# Fitting a minibinder to a DUF302 domain protein

A surface made largely of alanine, glycine and threonine poses an awkward chemical problem: its side chains offer little to grip and leave the backbone exposed. The site studied here, on a DUF302 domain-containing protein from Rhodobacterales, was such a surface, mostly helical and dotted with charged and amide groups. The structures and binding outcomes that follow all came from prediction, and none was measured.

Target sequence: MRILMALVTGVFLAGTAMAGDNGIIRKESAQGVDETMDALQSALEGAGLTIFARVDHGAGAEGVGEDIGASQLLIFGNPKLGTQAMLDDRSAGLFLPMKVAVFEDETGKTMIAYEDPAAMLGQLGGVAEDAAYIQTMTGALGTFTDGAAQ

Starting minibinder, 93 residues: MTEEEKREEAHDIFFELVLVGYVMLKKLGENKPFALKAAKMLPKVNKMLAEEQKKVIYSFYDKLKEIMEEHGGKQKKDFDKIKALKERAEAIN

Structure prediction before any mutation:
């Protein structure tokens, strides 16, 4: 049962309320932080999305005398993906453009994290649960992060 | 339509096809190999002429259809959107 519990723990994190992880999607990358970020940025730019910012949190922490390991944030978007959400509820602008974090965890693994669009936008009274942009944003985040994670 | 307008339309179709296709395939457990191929193809398609972009759309459509059928035709609602995107590509010209 321990081997099954380990496999169920992976599924169990998806099946339990995940109080600390609600609305955050995490996946492991087979590459380092810089390589994952470079692959992600290159794929997004090549697909015609705009990179608004690439933030180096690790360098920021080093600047205040702390070591958090490699940690970066990519902010990107396309008006075709986000405009309808803001038409439906202007508060959607708080959650856009999309963003993905890539960081080294405490065990040395490279992790990718981002908000689930359904959870992120589902807080907004003007956004329907089955809105088309929730599906397309989910697809975009999933496709590009799976691609970058190899 | 000008070549530029055709290219923009075909690129938009392929981009959406990839995004909807990913969501369908994730429900079937088939998303990771698709995402790797799609992420590599998206930059290449952006540089193609519209006629070449349409061929890529048809190739990805055929693969998405094949996988859906291998899973007993599950996720037909998502596939109907994919089929509509292929029809949109056929209408370019």
């Amino acid at each position: 049962m321990r081997i099954l519990m380990a496999l169920v723990t992976g599924v169990f994190l998806a099946g339990t309320a995940m109080a600390g992880d609600n609305g955050i999607i995490r996946k492991e990358s087979a590459q380092g932080v810089d390589e994952t970020m470079d692959a992600l940025q290159s794929a997004l730019e090549g697909a015609g999305l705009t990179i608004f910012a690439r933030v180096d949190h690790g360098a920021g922490a080093e600047g205040v005398g702390e070591d958090i390991g490699a940690s970066q944030l990519l902010i990107f978007g396309n008006p075709k993906l986000g405009t309808q959400a803001m038409l439906d509820d202007r508060s959607a602008g708080l959650f856009l453009p999309m963003k993905v974090a890539v960081f080294e965890d405490e065990t040395g693994k490279t992790m990718i994290a981002y908000e689930d669009p359904a959870a992120m936008l589902g807080q907004l009274g003007g956004v329907a649960e089955d809105a088309a942009y929730i599906q397309t944003m989910t697809g975009a985040l999933g496709t590009f992060t799976d691609g970058a994670a190899q | 339509m000008t070549e530029e307008e055709k290219r923009e339309e075909a690129h938009d179709i392929f981009f959406e096809l990839v995004l909807v296709g990913y969501v369908m395939l994730k429900k079937l457990g088939e998303n990771k190999p698709f995402a790797l191929k799609a992420a590599k193809m998206l930059p290449k398609v952006n540089k193609m002429l519209a006629e070449e972009q349409k061929k890529v759309i048809y190739s990805f459509y055929d693969k998405l259809k094949e996988i859906m059928e291998e899973h007993g035709g599950k996720q037909k609602k998502d596939f109907d959107k994919i089929k509509a995107l292929k029809e949109r590509a056929e209408a370019i010209n």

In the starting model, the binder's first helix laid Phe15, Val18, Leu19, Tyr22 and Val23 against the target, while its His11 hydrogen-bonded to the backbone of target Ala47 and its Asp12 formed a salt bridge with target Lys80. The second helix added packing and hydrogen bonds, and the fourth reached target Gln135 through Asp78 and Lys81.

Each candidate was made by editing the working design, meaning the best binder so far, and was compared with it. Edited positions always belong to the binder, and target residues are identified as such.

## Candidate 1

With alanine 39 changed to phenylalanine, predicted binding was greatly diminished. Ala39, on the second helix, had only grazed target Thr143 and Gly147, and with the ring present no reliable pose emerged. The ring may have been too bulky for the interface as it then stood. The starting sequence remained the working design.

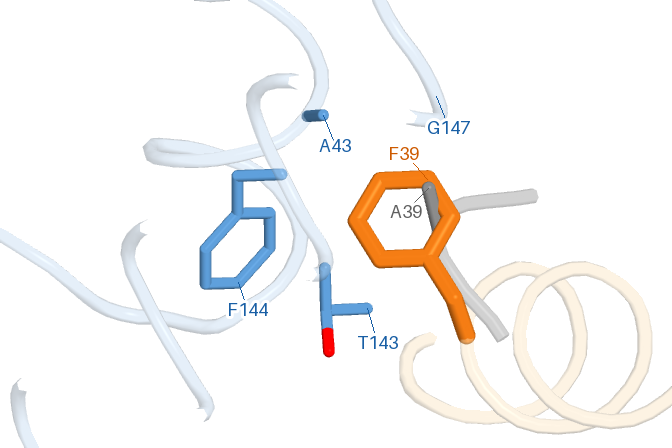
Alanine 39 to phenylalanine near target Ala43, Thr143, Phe144 and Gly147, with the old side chain gray, the new one orange and target residues blue. Only one of the repeated predictions is pictured each time, with dashes for its possible hydrogen bonds; the text follows the consensus of the predictions, so the two can differ.

## Candidate 2

The variant combining leucine 19 to arginine, tyrosine 22 to glutamine and aspartate 78 to valine was predicted to bind far worse than the working design. Leu19 had rested on target Thr136, Gly139 and Ala140, Tyr22 had covered the neighboring helical surface, and Asp78 had hydrogen-bonded to target Gln135. No dependable pose was found. Burying arginine's charge against small, uncharged residues could have been costly, but no single edit could be blamed, and all were discarded.

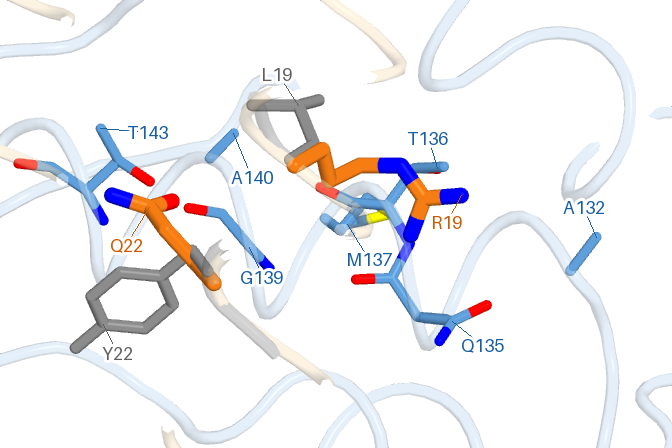
Leucine 19 to arginine and tyrosine 22 to glutamine, laid onto the earlier pose beside target Gln135, Thr136, Gly139, Ala140 and Thr143.

## Candidate 3

Carrying valine 23 to threonine, alanine 38 to phenylalanine and proline 43 to glutamine, the binder associated much less readily in the prediction. Val23 had packed against target Gln135 and Thr138, Ala38 had brushed target Thr143, and Pro43 had sat on target Gly46. The variant could not be placed with confidence, so added polarity and added bulk both remained possible causes. It was set aside.

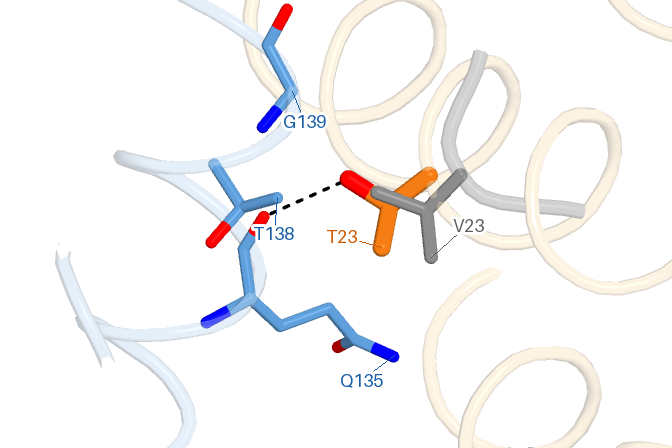
Valine 23 to threonine beside target Gln135, Thr138 and Gly139.

## Candidate 4

The binder was modified by tyrosine 22 to glutamate, and its predicted affinity fell sharply. The tyrosine had lain across target Gly139, Gly142 and Thr143 and hydrogen-bonded to target Asp146, whereas glutamate gave no convincing pose. Glycines leave a flat patch on a helix that suits an aromatic ring. Glutamate presumably failed to cover it and also brought negative charge toward the aspartate. Tyr22 stayed.

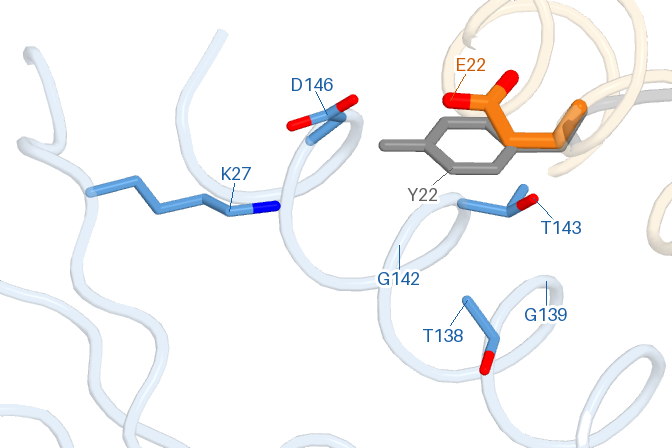
Tyrosine 22 to glutamate, laid onto the earlier pose near target Gly139, Gly142, Thr143 and Asp146.

## Candidate 5

Changing alanine 38 to tyrosine strongly hindered predicted binding. The tyrosine made no stable contact where alanine had skimmed target Thr143. The binder gained contacts with target Asp146 and Gln150, but lost Val18's packing and the hydrogen bonds from His11 and Asn31. As may have happened with phenylalanine in candidate 3, a large ring here seemed to disturb its surroundings. The edit was dropped.

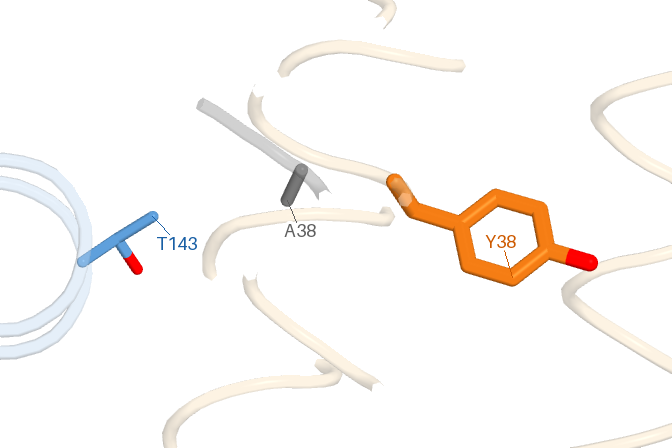
Alanine 38 to tyrosine beside target Thr143.

## Candidate 6

In the glutamate 8 to threonine mutant, predicted binding was essentially preserved. Neither side chain, on the first helix, made lasting contact with the target, which probably explained why the charge was dispensable. With nothing gained, the working design kept Glu8.

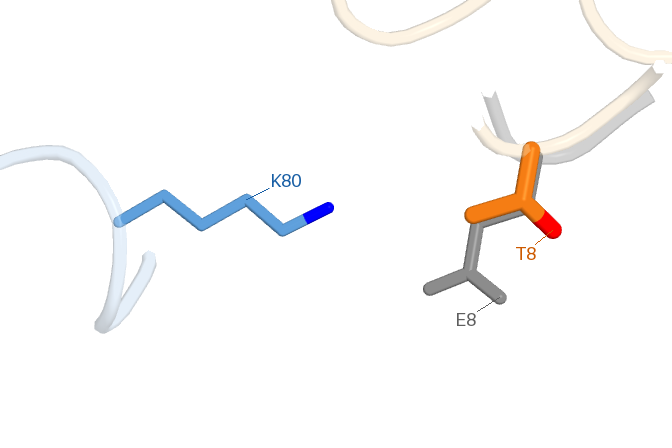
Glutamate 8 to threonine, shown with target Lys80.

## Candidate 7

With valine 18 to threonine, proline 43 to leucine and lysine 81 to tyrosine, the variant was predicted to bind far worse. Thr18 only grazed target Thr143, where valine had packed, and Leu43 only brushed target Ser42 and Gly46. Tyr81 did not replace the lysine's hydrogen bond to target Gln135. The pose shifted, and His11 and Asp78 lost their hydrogen bonds too. The loosening was widespread, and none of the edits was kept.

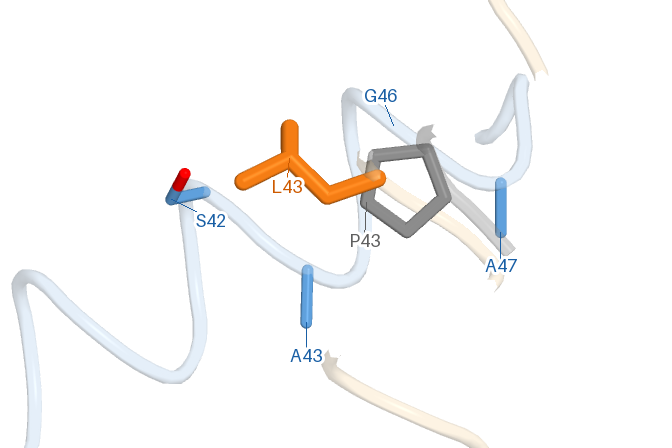
Proline 43 to leucine near target Ser42, Ala43, Gly46 and Ala47.

## Candidate 8

After leucine 42 to valine, the binder associated less readily in the model, though the drop was milder than the earlier losses. From the second helix, leucine had reached both Ala47 and Phe144 on the target, while valine reached only Ala47. Hydrophobic character alone was apparently insufficient without the length to meet the aromatic ring. Leu42 was retained.

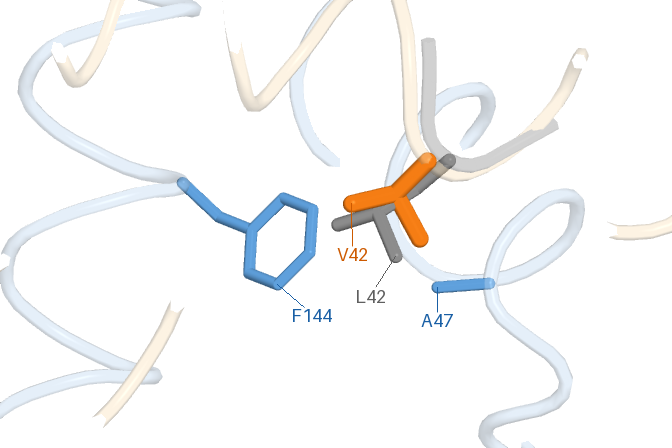
Leucine 42 to valine beside target Ala47 and Phe144.

## Candidate 9

Phenylalanine 15 to tyrosine, leucine 36 to isoleucine and leucine 42 to isoleucine came together, and computed affinity fell steeply. Ile42 kept leucine's partners, and Ile36 gained packing on target Gln150. Tyr15 kept target Ala47, Leu49 and Phe144 but lost target Leu81. The pose moved, breaking the Asp12 salt bridge and the His11 hydrogen bond. A hydroxyl in that greasy patch was a plausible but unisolated cause. The working design was unchanged.

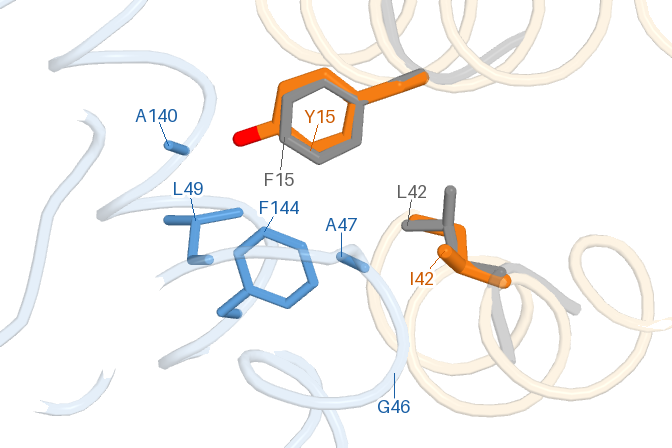
Phenylalanine 15 to tyrosine and leucine 42 to isoleucine near target Ala47, Leu49 and Phe144, with the old binder laid onto the new pose.

## Candidate 10

For this binder, phenylalanine 15 to tryptophan was a major hindrance to predicted binding. Tryptophan touched the same target residues as phenylalanine: Ala47, Leu49, Leu81 and Phe144. Elsewhere, the backbone of binder Lys32 gained a hydrogen bond to target Gln150, but His11 and Asp78 lost theirs. The larger ring may have kept its own partners at the expense of the wider fit. Phe15 stayed.

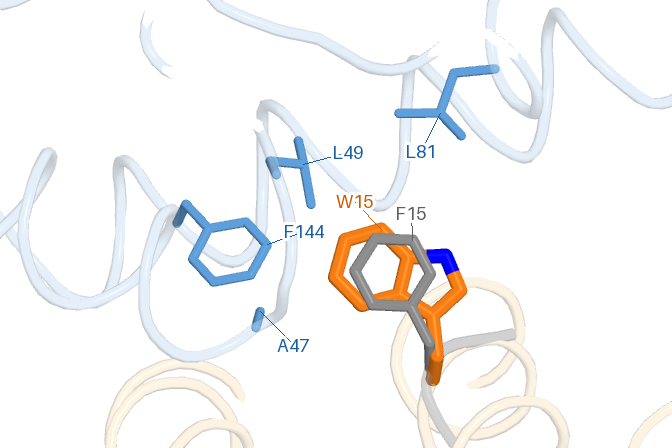
Phenylalanine 15 to tryptophan among target Ala47, Leu49, Leu81 and Phe144.

## Candidate 11

The mutant bearing tyrosine 22 to phenylalanine, valine 23 to isoleucine and asparagine 31 to histidine showed greatly diminished binding in the prediction. Phe22 preserved the ring's packing, but neither it nor His31 hydrogen-bonded to target Asp146 as their predecessors had. Ile23 traded target Thr138 for Gly139, and His11 again lost its bond. Leaving a partly covered carboxylate without donors could have been costly, although the edits were not separated. All were dropped.

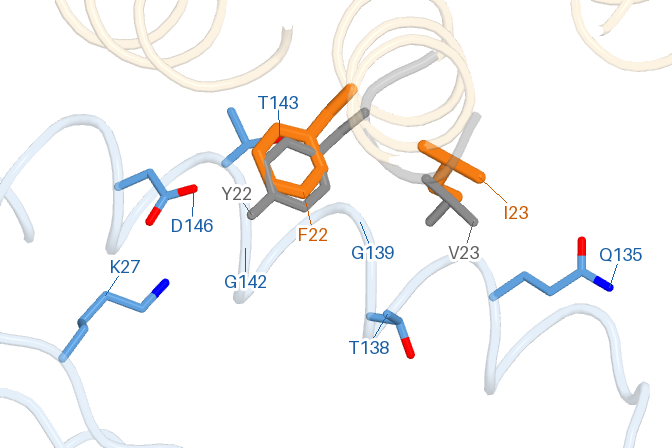
Tyrosine 22 to phenylalanine and valine 23 to isoleucine along target Gln135, Thr138, Gly139, Gly142, Thr143 and Asp146.

## Candidate 12

According to the prediction, the variant with phenylalanine 15 to leucine, valine 23 to isoleucine and alanine 38 to valine bound far worse. Of the ring's target partners, Leu15 retained only Ala47. Ile23 again moved toward target Gly139, and Val38 packed on target Thr143. The pose shifted, and new hydrogen bonds, including one from His11 to the backbone of target Gly46, evidently did not compensate. An underfilled hydrophobic patch was one likely contributor. Nothing was carried forward.

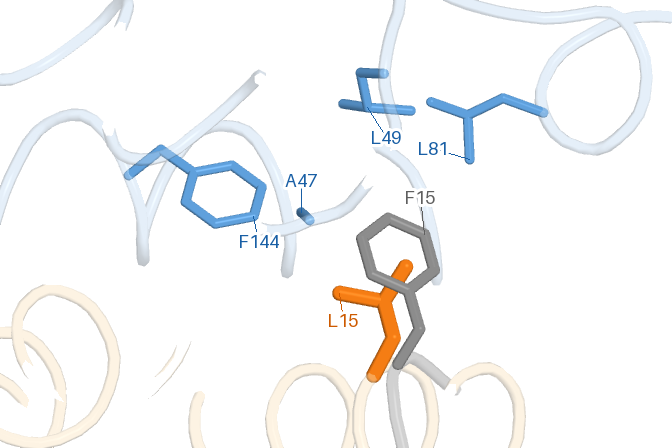
Phenylalanine 15 to leucine beside target Ala47, Leu49, Leu81 and Phe144.

## Candidate 13

The valine 18 to asparagine variant was modelled as associating much less readily. Like threonine before it, asparagine made only glancing contact with target Thr143, and the Asp78 hydrogen bond also disappeared. Valine's compact, nonpolar shape may have suited the threonine's methyl group better, though these small contact changes did not fully explain so large a loss. Val18 remained.

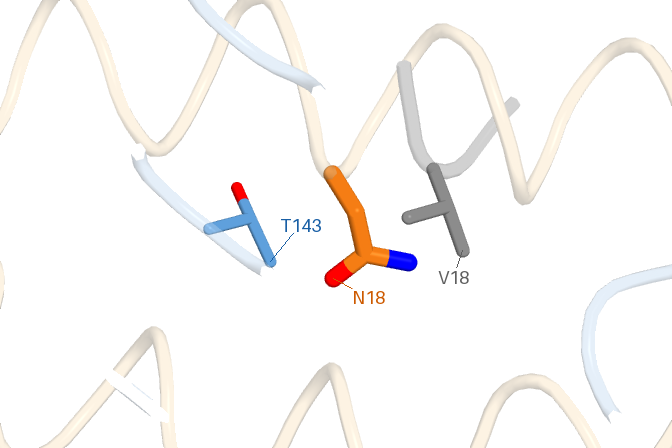
Valine 18 to asparagine beside target Thr143.

## Candidate 14

Through glutamate 8 to leucine, aspartate 12 to lysine and valine 23 to tryptophan, the first helix was altered, and predicted affinity dropped heavily. No trustworthy pose remained. Position 8 had made no stable contact, but Lys12 put a positive charge where aspartate had paired with target Lys80, and Trp23 added bulk where valine had met target Gln135 and Thr138. Repulsion, crowding or both could have been responsible. The edits were discarded.

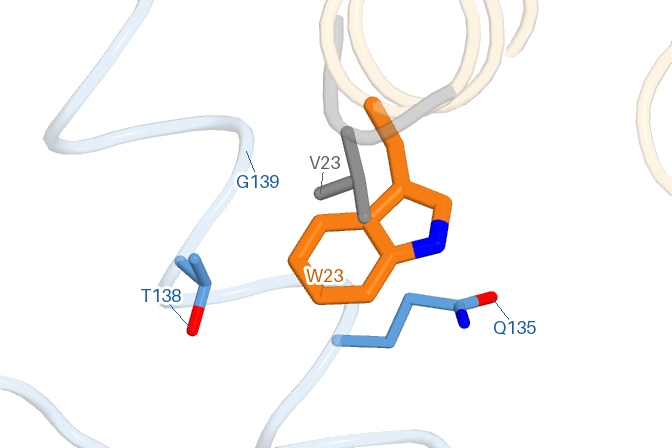
Valine 23 to tryptophan near target Gln135, Thr138 and Gly139.

## Candidate 15

Changing phenylalanine 60 to tryptophan helped predicted binding. Neither residue, on the third helix, held any steady contact with the target, and Val18 actually lost its packing on target Thr143. The contacts therefore did not explain the gain, although altered packing within the binder was conceivable. This candidate became the working design.

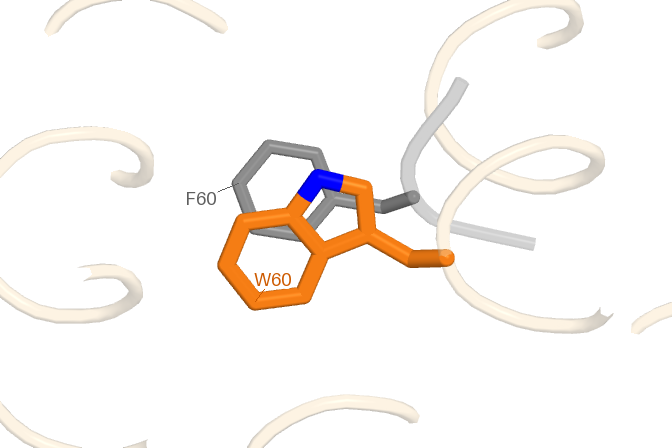
Phenylalanine 60 to tryptophan, with no target residue close enough to be drawn.

## Candidate 16

In the mutant adding leucine 19 to glycine, alanine 39 to phenylalanine and lysine 81 to methionine, predicted binding was enhanced. Gly19 only skimmed the surface that leucine had packed against. Phe39 settled among the target's Ala39, Ala43, Phe144, Gly147 and Ala148, and Met81 replaced a hydrogen bond with packing on target Ala132 and Gln135. Binder Phe15 left target Leu81 and gained target Thr136 and Ala140, while Val18 regained its packing and Asn31 lost its hydrogen bond.

The same Phe39 had given no reliable pose in candidate 1. Removing the leucine may have let the binder settle differently and accommodate the ring, but Met81 and the inherited Trp60 also differed, so no edit could take sole credit. All three edits entered the working design.

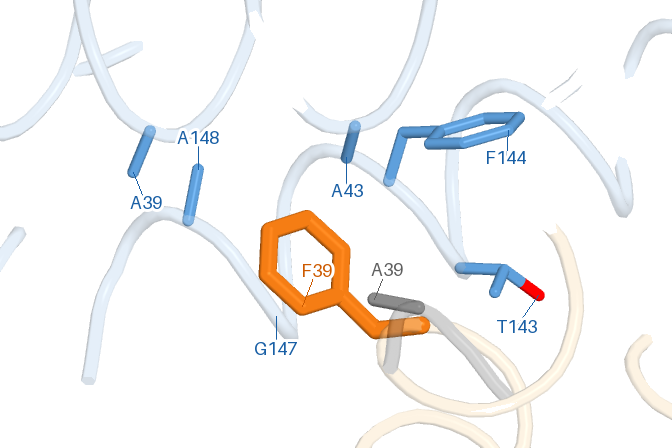
Alanine 39 to phenylalanine among the target's Ala39, Ala43, Thr143, Phe144, Gly147 and Ala148.

## Candidate 17

The variant with valine 18 to leucine, alanine 35 to glutamine and asparagine 46 to isoleucine was predicted to bind far worse than the new working design. Leu18 and Gln35 only brushed target Thr143, where the smaller residues had packed, and Gln35 lost target Asp146. Isoleucine's side chain could not reproduce the asparagine's hydrogen bond to the backbone of target Gly46. Binder Phe39 also lost part of its packing, suggesting a poorer overall fit. These edits were not kept.

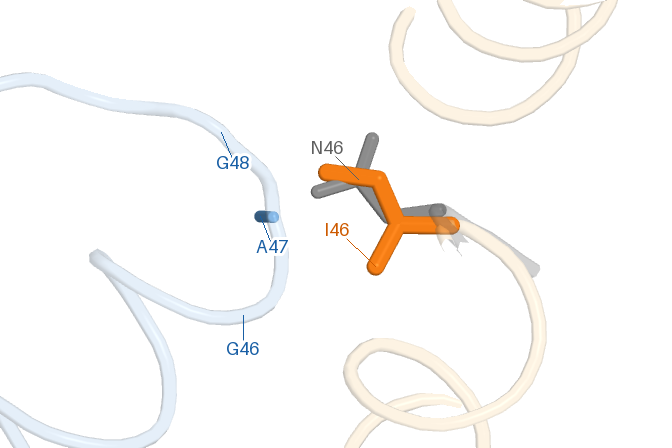
Asparagine 46 to isoleucine beside target Gly46, Ala47 and Gly48.

## Candidate 18

With phenylalanine 15 to valine, alanine 38 to valine and phenylalanine 39 to leucine, the binder associated far less readily in the prediction. Val15 made no stable target contact, and Leu39 held only target Gly147. Val38 packed on target Thr143 and Asn31 recovered its hydrogen bond, but these gains apparently could not offset removing both rings from around target Phe144. The working design stood.

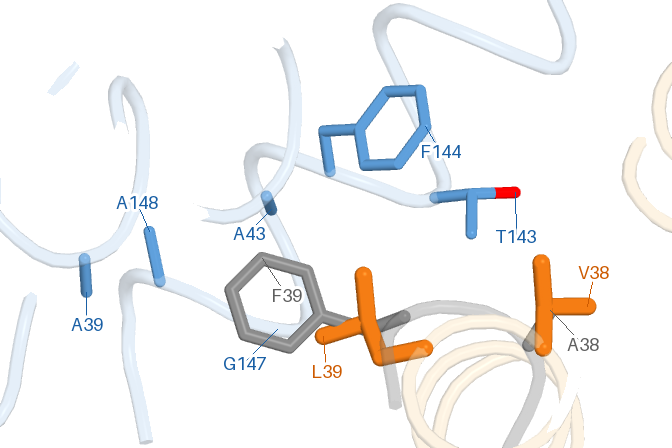
Phenylalanine 39 to leucine and alanine 38 to valine near the target's Ala39, Ala43, Thr143, Phe144, Gly147 and Ala148.

## The resulting design

Candidate 16, carrying Gly19, Phe39, Trp60 and Met81, was the best overall. It had a confidently modelled interface and was predicted to bind far better than the starting design.

Final sequence: MTEEEKREEAHDIFFELVGVGYVMLKKLGENKPFALKAFKMLPKVNKMLAEEQKKVIYSWYDKLKEIMEEHGGKQKKDFDMIKALKERAEAIN

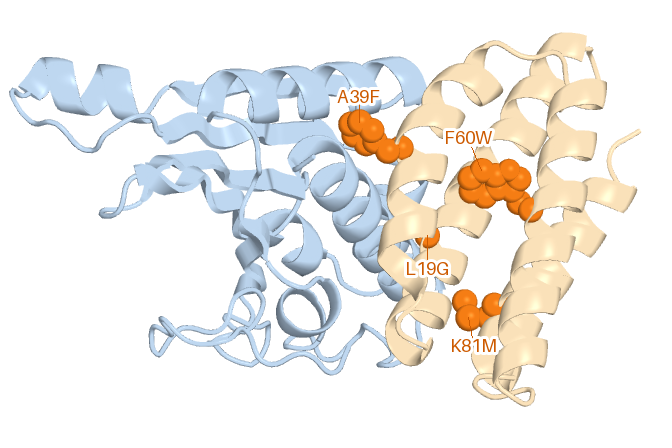
The whole final complex, with the target pale blue, the binder pale orange and side chains that differ from the start as orange spheres.

## What this target wanted from a binder

The predictions favored hydrophobic packing around target Phe144, supplied by phenylalanine at binder position 15, a long aliphatic side chain at 42 and phenylalanine at 39. That last ring was favored only in the company of Gly19, Met81 and Trp60. On the target's glycine-rich helix, they favored tyrosine at binder position 22, covering the flat surface while hydrogen-bonding to target Asp146, with compact valines at 18 and 23 and alanines at 35 and 38.

Around this core, the preferred design kept binder His11 and Asn46 bonded to exposed target backbone and binder Asp12 paired with target Lys80. The predictions argued against an acid at 22, asparagine at 18, a large ring at 38, a shorter side chain at 42 and tryptophan at 15. Shrinking position 15 or reversing the charge at 12 also looked unfavorable, although those edits were tried only in combinations.